# Designing a minibinder for an X8 domain-containing protein

The target is an X8 domain-containing protein from Mesangiospermae.

Target sequence: MMSPNFPRILLLALSFHALMLQKSEGQFEEWCIADEQTPDDELQRAMDWACGKGGADCSKIQMNQPCYMPNTIRDHASYAFNDYYQKFKHKGATCYFNAAALITDLDPSQHSCKFDYLP

Starting binder: SMSPEKKESLIKQLKEMFIKVSVFYPKLIKAFEKAKNAKEAAEAFINFADKDLGGDNPQFAFSDDGSSSGGFSREETLEILSKFIEELVA

Predicted starting complex, target first:
């Protein structure tokens, strides 16, 4: 049964696994935040992409906004990564960010800054 | 010098990214229709990420010659995804 239809088998397998991922993602709340080992210059570049071409809403990390404090690149990047991930995870987005980010099941919200989770 | 635990987590995330992107973008799905084997499918994905998502897209950037401090090189990504795709179609 080794078919010359490699592409059809692949596309069916991808569709099945995408469905399984969607089901498992609905079991637990999770967020996408900056990895502790990522240098600030890499976090800045990834955050700039997320806030720009990535389509994250980064208005809340600006001065005098709820997520400005703590005023660190790491905390700002975490917010941007999570906003991007939550909004677009069902449209192909992931928390990969070339190892700049990681998935956590611990709500990263603090003080006035709420990190969304969207089912 | 990535820990084994971080490497394993990152491979898992790369595989999940591959699955999610591959079913979402019609242009990539169309490129897969021309792939004859796992390596060609992995190359199609990598070329799509480079060309259509932009070379500076951190969702799928390569750490060529250690320029990125935490990700996989293009060649490592090709190897990981080729093996994963072989498993998917087995």
């Amino acid at each position: 049964m080794m078919s010359p239809n490699f592409p059809r088998i692949l596309l069916l397998a991808l569709s099945f696994h995408a469905l399984m991922l969607q089901k498992s993602e609905g079991q637990f709340e999770e967020w996408c935040i900056a990895d502790e080992q990522t240098p600030d210059d890499e976090l800045q570049r990834a955050m700039d992409w997320a806030c720009g071409k990535g389509g994250a809403d980064c208005s809340k990390i600006q001065m005098n906004q709820p997520c400005y404090m703590p005023n660190t690149i790491r905390d700002h990047a975490s917010y941007a990564f999570n906003d991007y991930y939550q909004k677009f995870k069902h449209k192909g987005a992931t928390c990969y960010f070339n190892a700049a980010a990681l998935i956590t099941d611990l709500d990263p919200s603090q003080h006035s800054c709420k990190f969304d989770y969207l089912p | 010098s990535m820990s084994p635990e971080k490497k394993e987590s990152l491979i898992k995330q790369l595989k999940e990214m591959f699955i999610k992107v591959s079913v979402f973008y019609p242009k990539l799905i169309k490129a897969f229709e021309k792939a004859k084997n796992a390596k060609e499918a992995a190359e199609a994905f990598i070329n799509f990420a480079d060309k259509d998502l932009g070379g500076d897209n951190p969702q799928f950037a390569f750490s060529d010659d250690g320029s990125s401090s935490g990700g996989f090189s293009r060649e490592e990504t090709l190897e990981i995804l080729s093996k994963f795709i072989e498993e998917l179609v087995a």

All structures and binding outcomes here are computational predictions, not experimental measurements.

## Helix 1 and the surrounding contacts

The first variant pairs I19P with L88I, and predicted binding is much weaker. In the starting design, binder I19 rests against target H17, A18 and L21, and binder L88 also meets H17. The variant has no reliable docked position. Proline may disrupt helix 1, though the changes are not tested separately.

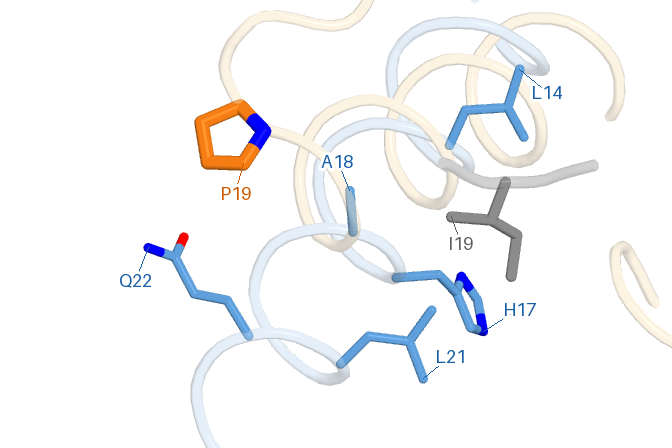
I19P on the earlier pose near target H17, A18 and L21, with the old side chain gray, the new one orange and target residues blue. Throughout, dashed lines are the polar contacts of just the one model drawn; the text goes by what most predictions agree on, which may be fewer bonds.

K6E with E16D is predicted to be very damaging. Binder K6 forms a salt bridge with target D35, and binder E16 lies against target L21. Reversing one charge and shortening the other side chain could spoil both contacts, but no dependable complex remains to inspect.

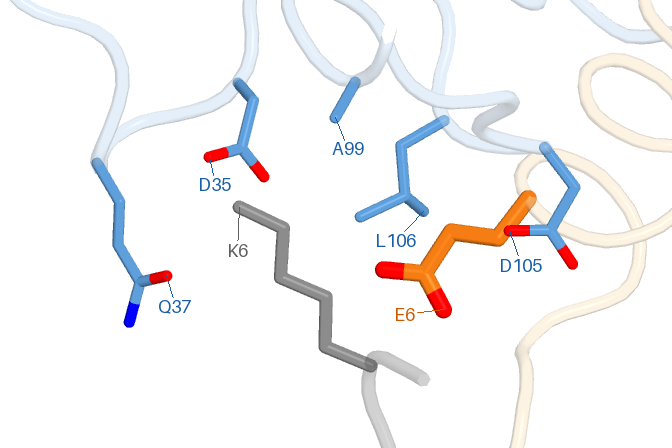
K6E on the earlier pose near target D35, Q37 and A99.

With N57D and Q59D, the modelled interaction gets far weaker. Both original loop residues touch target W49, and binder Q59 also contacts target Y84 and F97 and hydrogen-bonds to T94. Placement becomes uncertain, perhaps because charged aspartates suit this aromatic patch poorly.

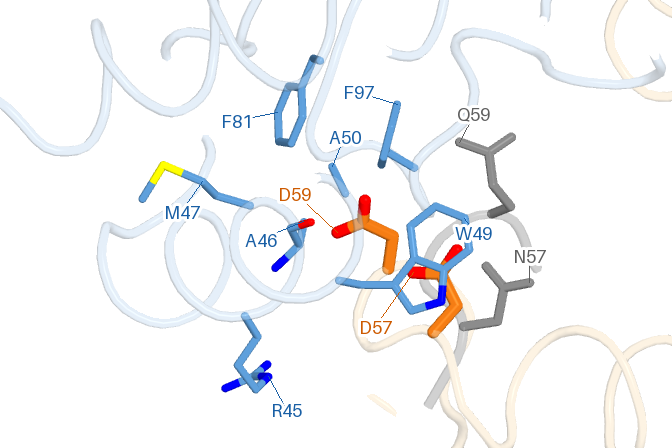
N57D and Q59D on the earlier pose near target R45, W49 and F97.

F18R plus A35D is computed to be highly unfavorable. Binder F18 sits against target L14, while binder A35 grazes target F6 and P7. Both changes bring charge to nonpolar surfaces, which may explain why no clear pose emerges.

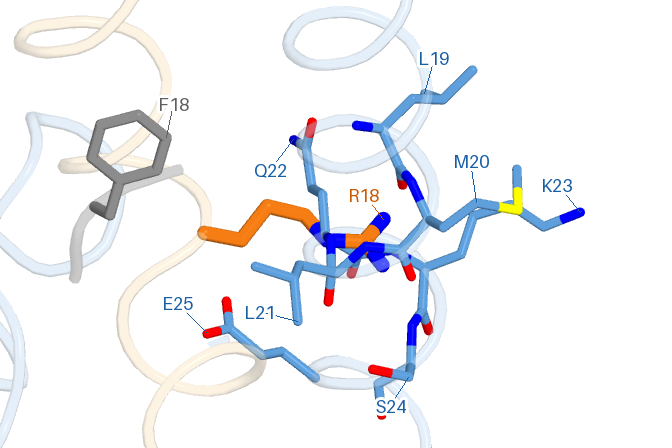
F18R on the earlier pose near target L21, Q22 and E25.

Predicted binding falls sharply with M17T and I19M. Binder M17 contacts target T94, and I19 covers target H17, A18 and L21. Threonine has less reach, and methionine is more flexible than isoleucine, but without a trustworthy pose neither can be blamed.

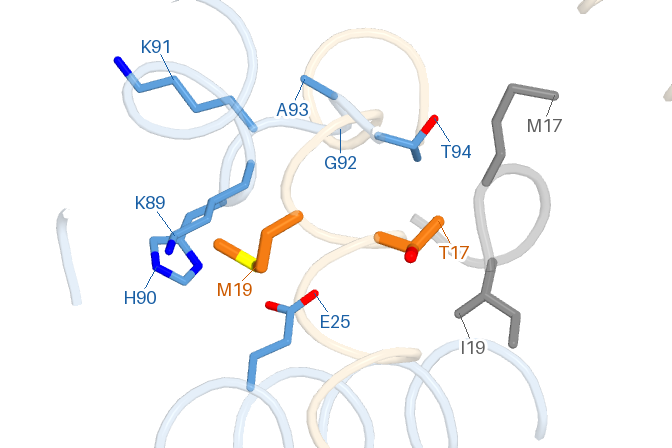
M17T and I19M on the earlier pose near target E25, G92 and T94.

Combining L14K and K20L is predicted to be severely harmful. Binder L14 has no consistent target contact, but binder K20 pairs with target E25 and hydrogen-bonds to the backbone of target K89 and A93. A leucine side chain can do neither, a plausible reason for the loss of a defined pose.

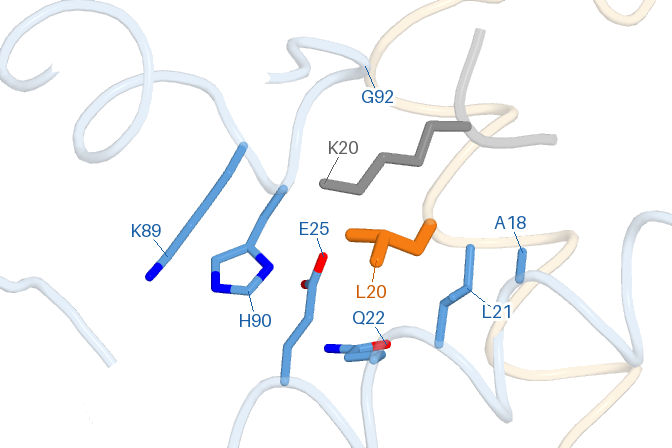
K20L on the earlier pose near target L21, E25 and K89.

S22R and E33I make the modelled interaction much weaker. Binder S22 fits against target L14, and binder E33 only brushes target P7 and L11. Arginine may be too large for the serine's space, although the variant docks too uncertainly to tell.

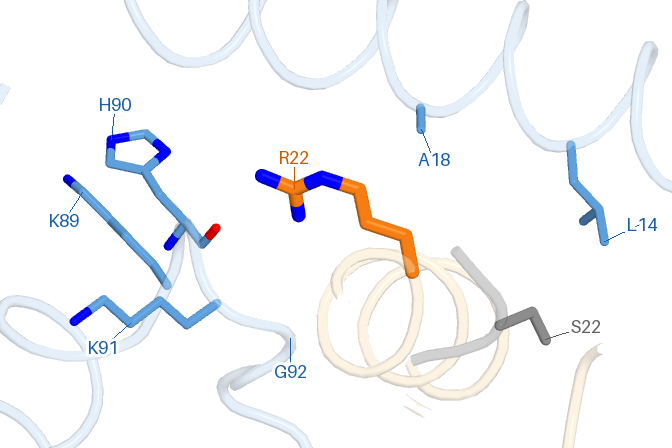
S22R on the earlier pose near target L14, A18 and K91.

## The loop beside target W49

The pairing of N37S and N57S is computed to be strongly unfavorable. Binder N37 scarcely reaches target F6, whereas binder N57 leans on target W49. Serine may cover too little of that ring; no reliable complex is found.

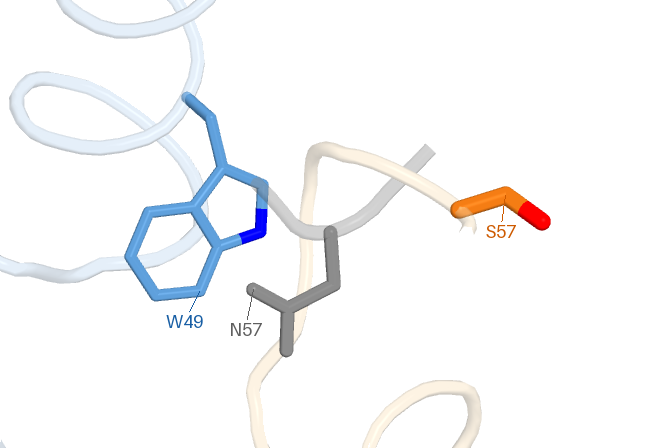
N57S on the earlier pose beside target W49.

For F24W with N57V, predicted binding is far weaker. Binder F24 contacts target K91 and N57 meets target W49, but the variant has no convincing placement. Aspartate, serine and valine at binder position 57 all accompany large losses, suggesting that asparagine matters, though each comes with a second change.

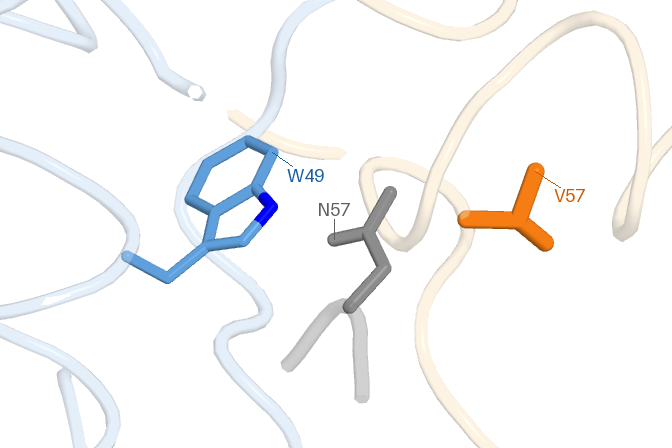
N57V on the earlier pose beside target W49.

## Around target Y96 and along helix 1

S9N with L10T is predicted to be advantageous. Binder S9 has no steady contact, while N9 lightly touches target L102. Binder L10 meets target Y96 and A99, and the smaller T10 retains A99. Binder L14 now reaches target Y96, and K6 settles against target D35 and A99, so the pair may let helix 1 seat better. This variant becomes the incumbent.

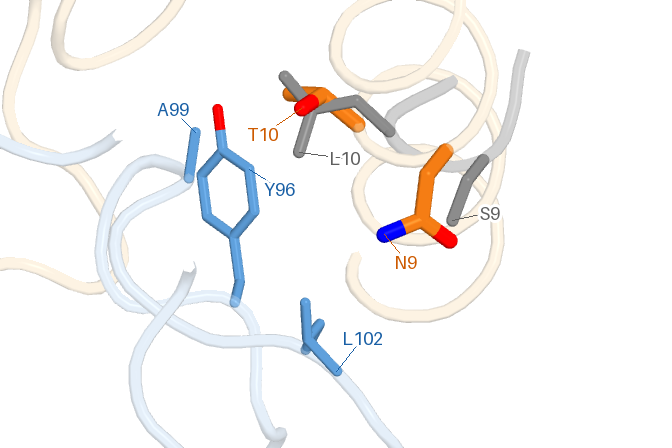
S9N and L10T with target Y96, A99 and L102.

P58L and F72H together are predicted to be very harmful. Binder P58 contacts target A46, W49 and F97 and shares a backbone hydrogen bond with N98; binder F72 only skims target Y96 and N98. The pose becomes unreliable, possibly because proline helps shape the loop.

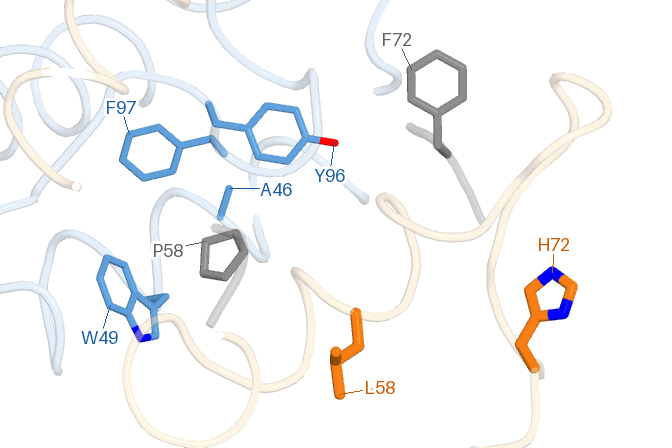
P58L and F72H on the earlier pose near target W49, Y96 and F97.

V23L with F72W is predicted to be tolerated, with essentially no change. Binder V23 touches target L14 and A18, while L23 trades A18 for S15. Binder W72 stays as peripheral as the phenylalanine. Elsewhere, binder Q59 gains packing against target Y84 and T94 as K20 loses T94. The exchanges appear to balance, and the incumbent stays.

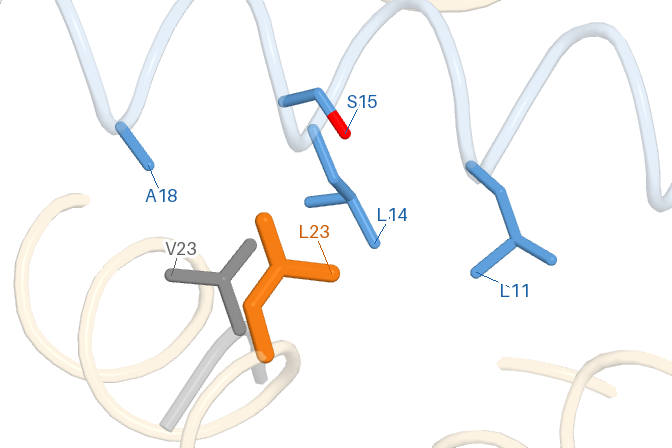
V23L with target L14, S15 and A18.

The modelled interaction gets stronger with F24Q and N37T. Binder F24 now only grazes target K91, and Q24 grazes K91 and G92; a polar side chain may suit that edge. Binder T37 keeps the asparagine's faint contact with target F6, but not M1.

The larger differences lie elsewhere. New hydrogen bonds join the binder D56 backbone to target W49, binder Q59 to the target F97 backbone, and binder S68 to target N98. Binder P58 gives up target A46, F97 and N98. This rearrangement may explain the gain, which belongs to neither change alone. Both carry forward in the new incumbent.

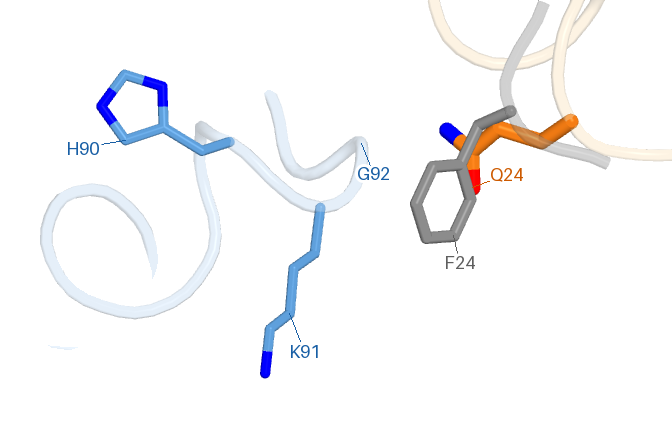
F24Q with target H90, K91 and G92.

## The loop contacts and the helical faces

P58I with L88E is computed to be unfavorable. Binder I58 only brushes target W49, where proline rests against it. Binder E88 keeps the leucine's contact with target H17 and adds a hydrogen bond, while binder S22 loses target L14. As with P58L, replacing proline may unsettle the loop, here outweighing the new bond.

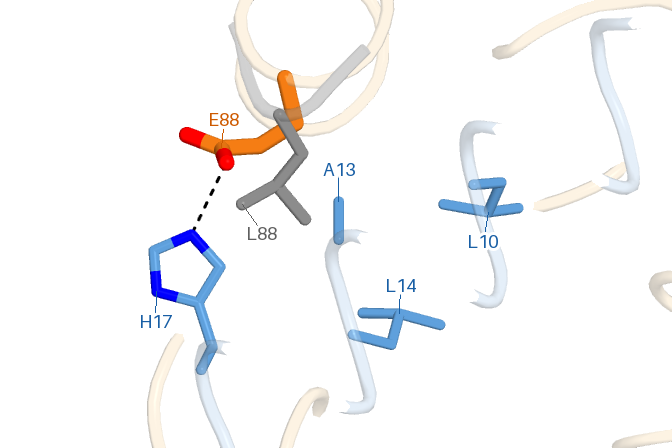
L88E with target L10, L14 and H17.

With D65E and S68P, predicted binding is weaker. Neither residue at binder position 65 holds a steady contact. Binder P68 lacks the serine's hydrogen bond to target N98 and merely grazes target Q37 and P39. Binder P58 regains its earlier contacts, but hydrogen bonds disappear from binder S3 to target Q37, K6 to T38 and D56 to W49, which probably contributes.

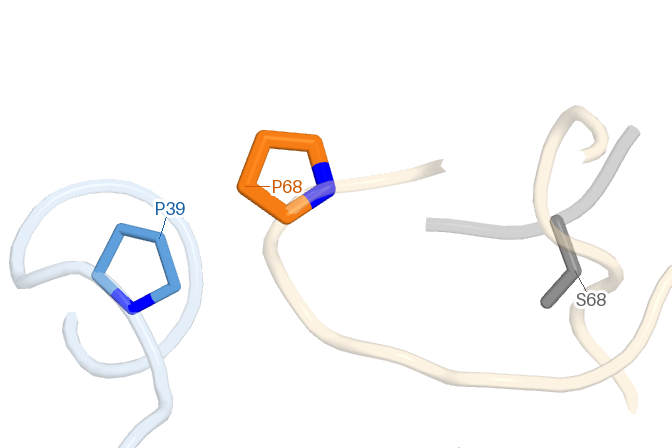
S68P near target P39, with the old binder laid onto the new pose.

K6Y plus D56N is predicted to be severely damaging. Binder Y6 still touches target D35 and hydrogen-bonds to the target A99 backbone, but loses the lysine's salt bridge with D35 and its bond to T38. Binder N56 barely reaches target W49, and its backbone hydrogen bond is gone. Together with the K6E variant, this suggests that a positive charge belongs near target D35.

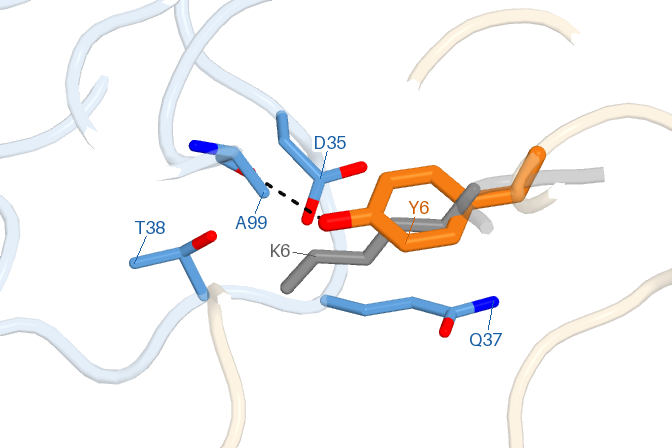
K6Y with target D35, T38 and A99.

The modelled interaction gets weaker with E16L and V23I. Binder L16 still meets target L21, and I23 still meets target L14 and A18, so local contacts do not explain the decline. Farther away, binder S3, K6 and D56 lose the same hydrogen bonds as with D65E and S68P, and P58 again recovers its earlier contacts. The incumbent stays.

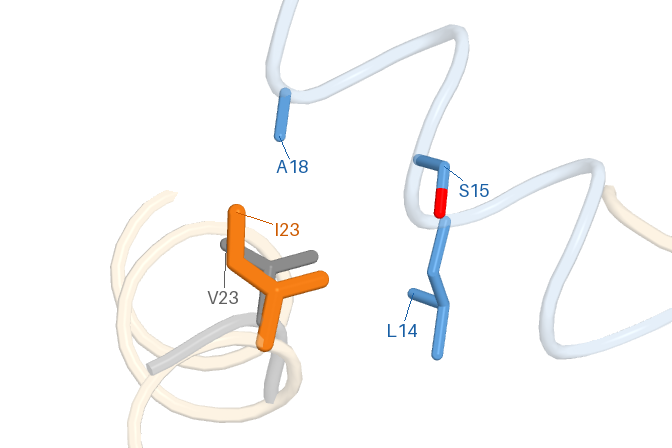
V23I with target L14, S15 and A18.

## The full interface

The best design carries S9N, L10T, F24Q and N37T. Its interface is confidently modelled, and its predicted binding is much stronger than that of the starting design.

Final binder: SMSPEKKENTIKQLKEMFIKVSVQYPKLIKAFEKAKTAKEAAEAFINFADKDLGGDNPQFAFSDDGSSSGGFSREETLEILSKFIEELVA

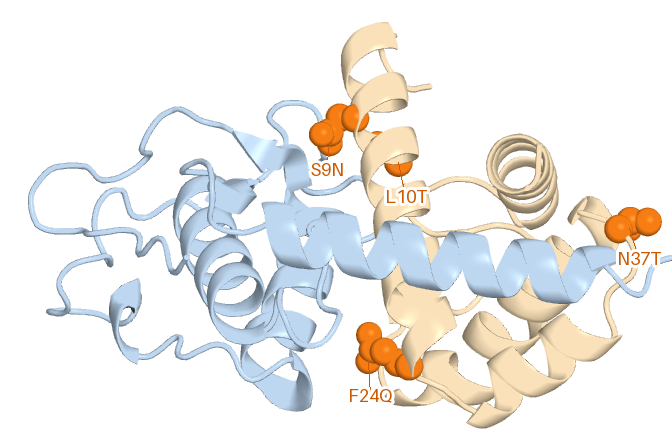
The final complex, with the target pale blue, the binder pale orange and side chains that differ from the start as orange spheres.

The predictions favor nonpolar cover for the target helix running from F6 to L21, supplied by binder F18, I19, V23, I29, F32, I85, L88 and V89, with a small serine at 22. They favor lysines at binder positions 6 and 20, facing target D35 and E25.

Along target T94 to L102, the favored binder residues are polar N9, T10 and Q13 alongside M17. At the edges, the preferred pair is binder Q24 and T37. Around target W49, F97 and N98, the models favor keeping binder D56, N57, P58, Q59 and S68 for close contact and hydrogen bonding.

Because every variant carries paired changes, these preferences are inferences. The predictions argue against removing either lysine, replacing binder N57 or P58, putting proline in the middle of helix 1, or swapping binder F18 or S22 for arginine. Extra hydrophobic bulk at binder positions 23 and 72 brings no predicted gain.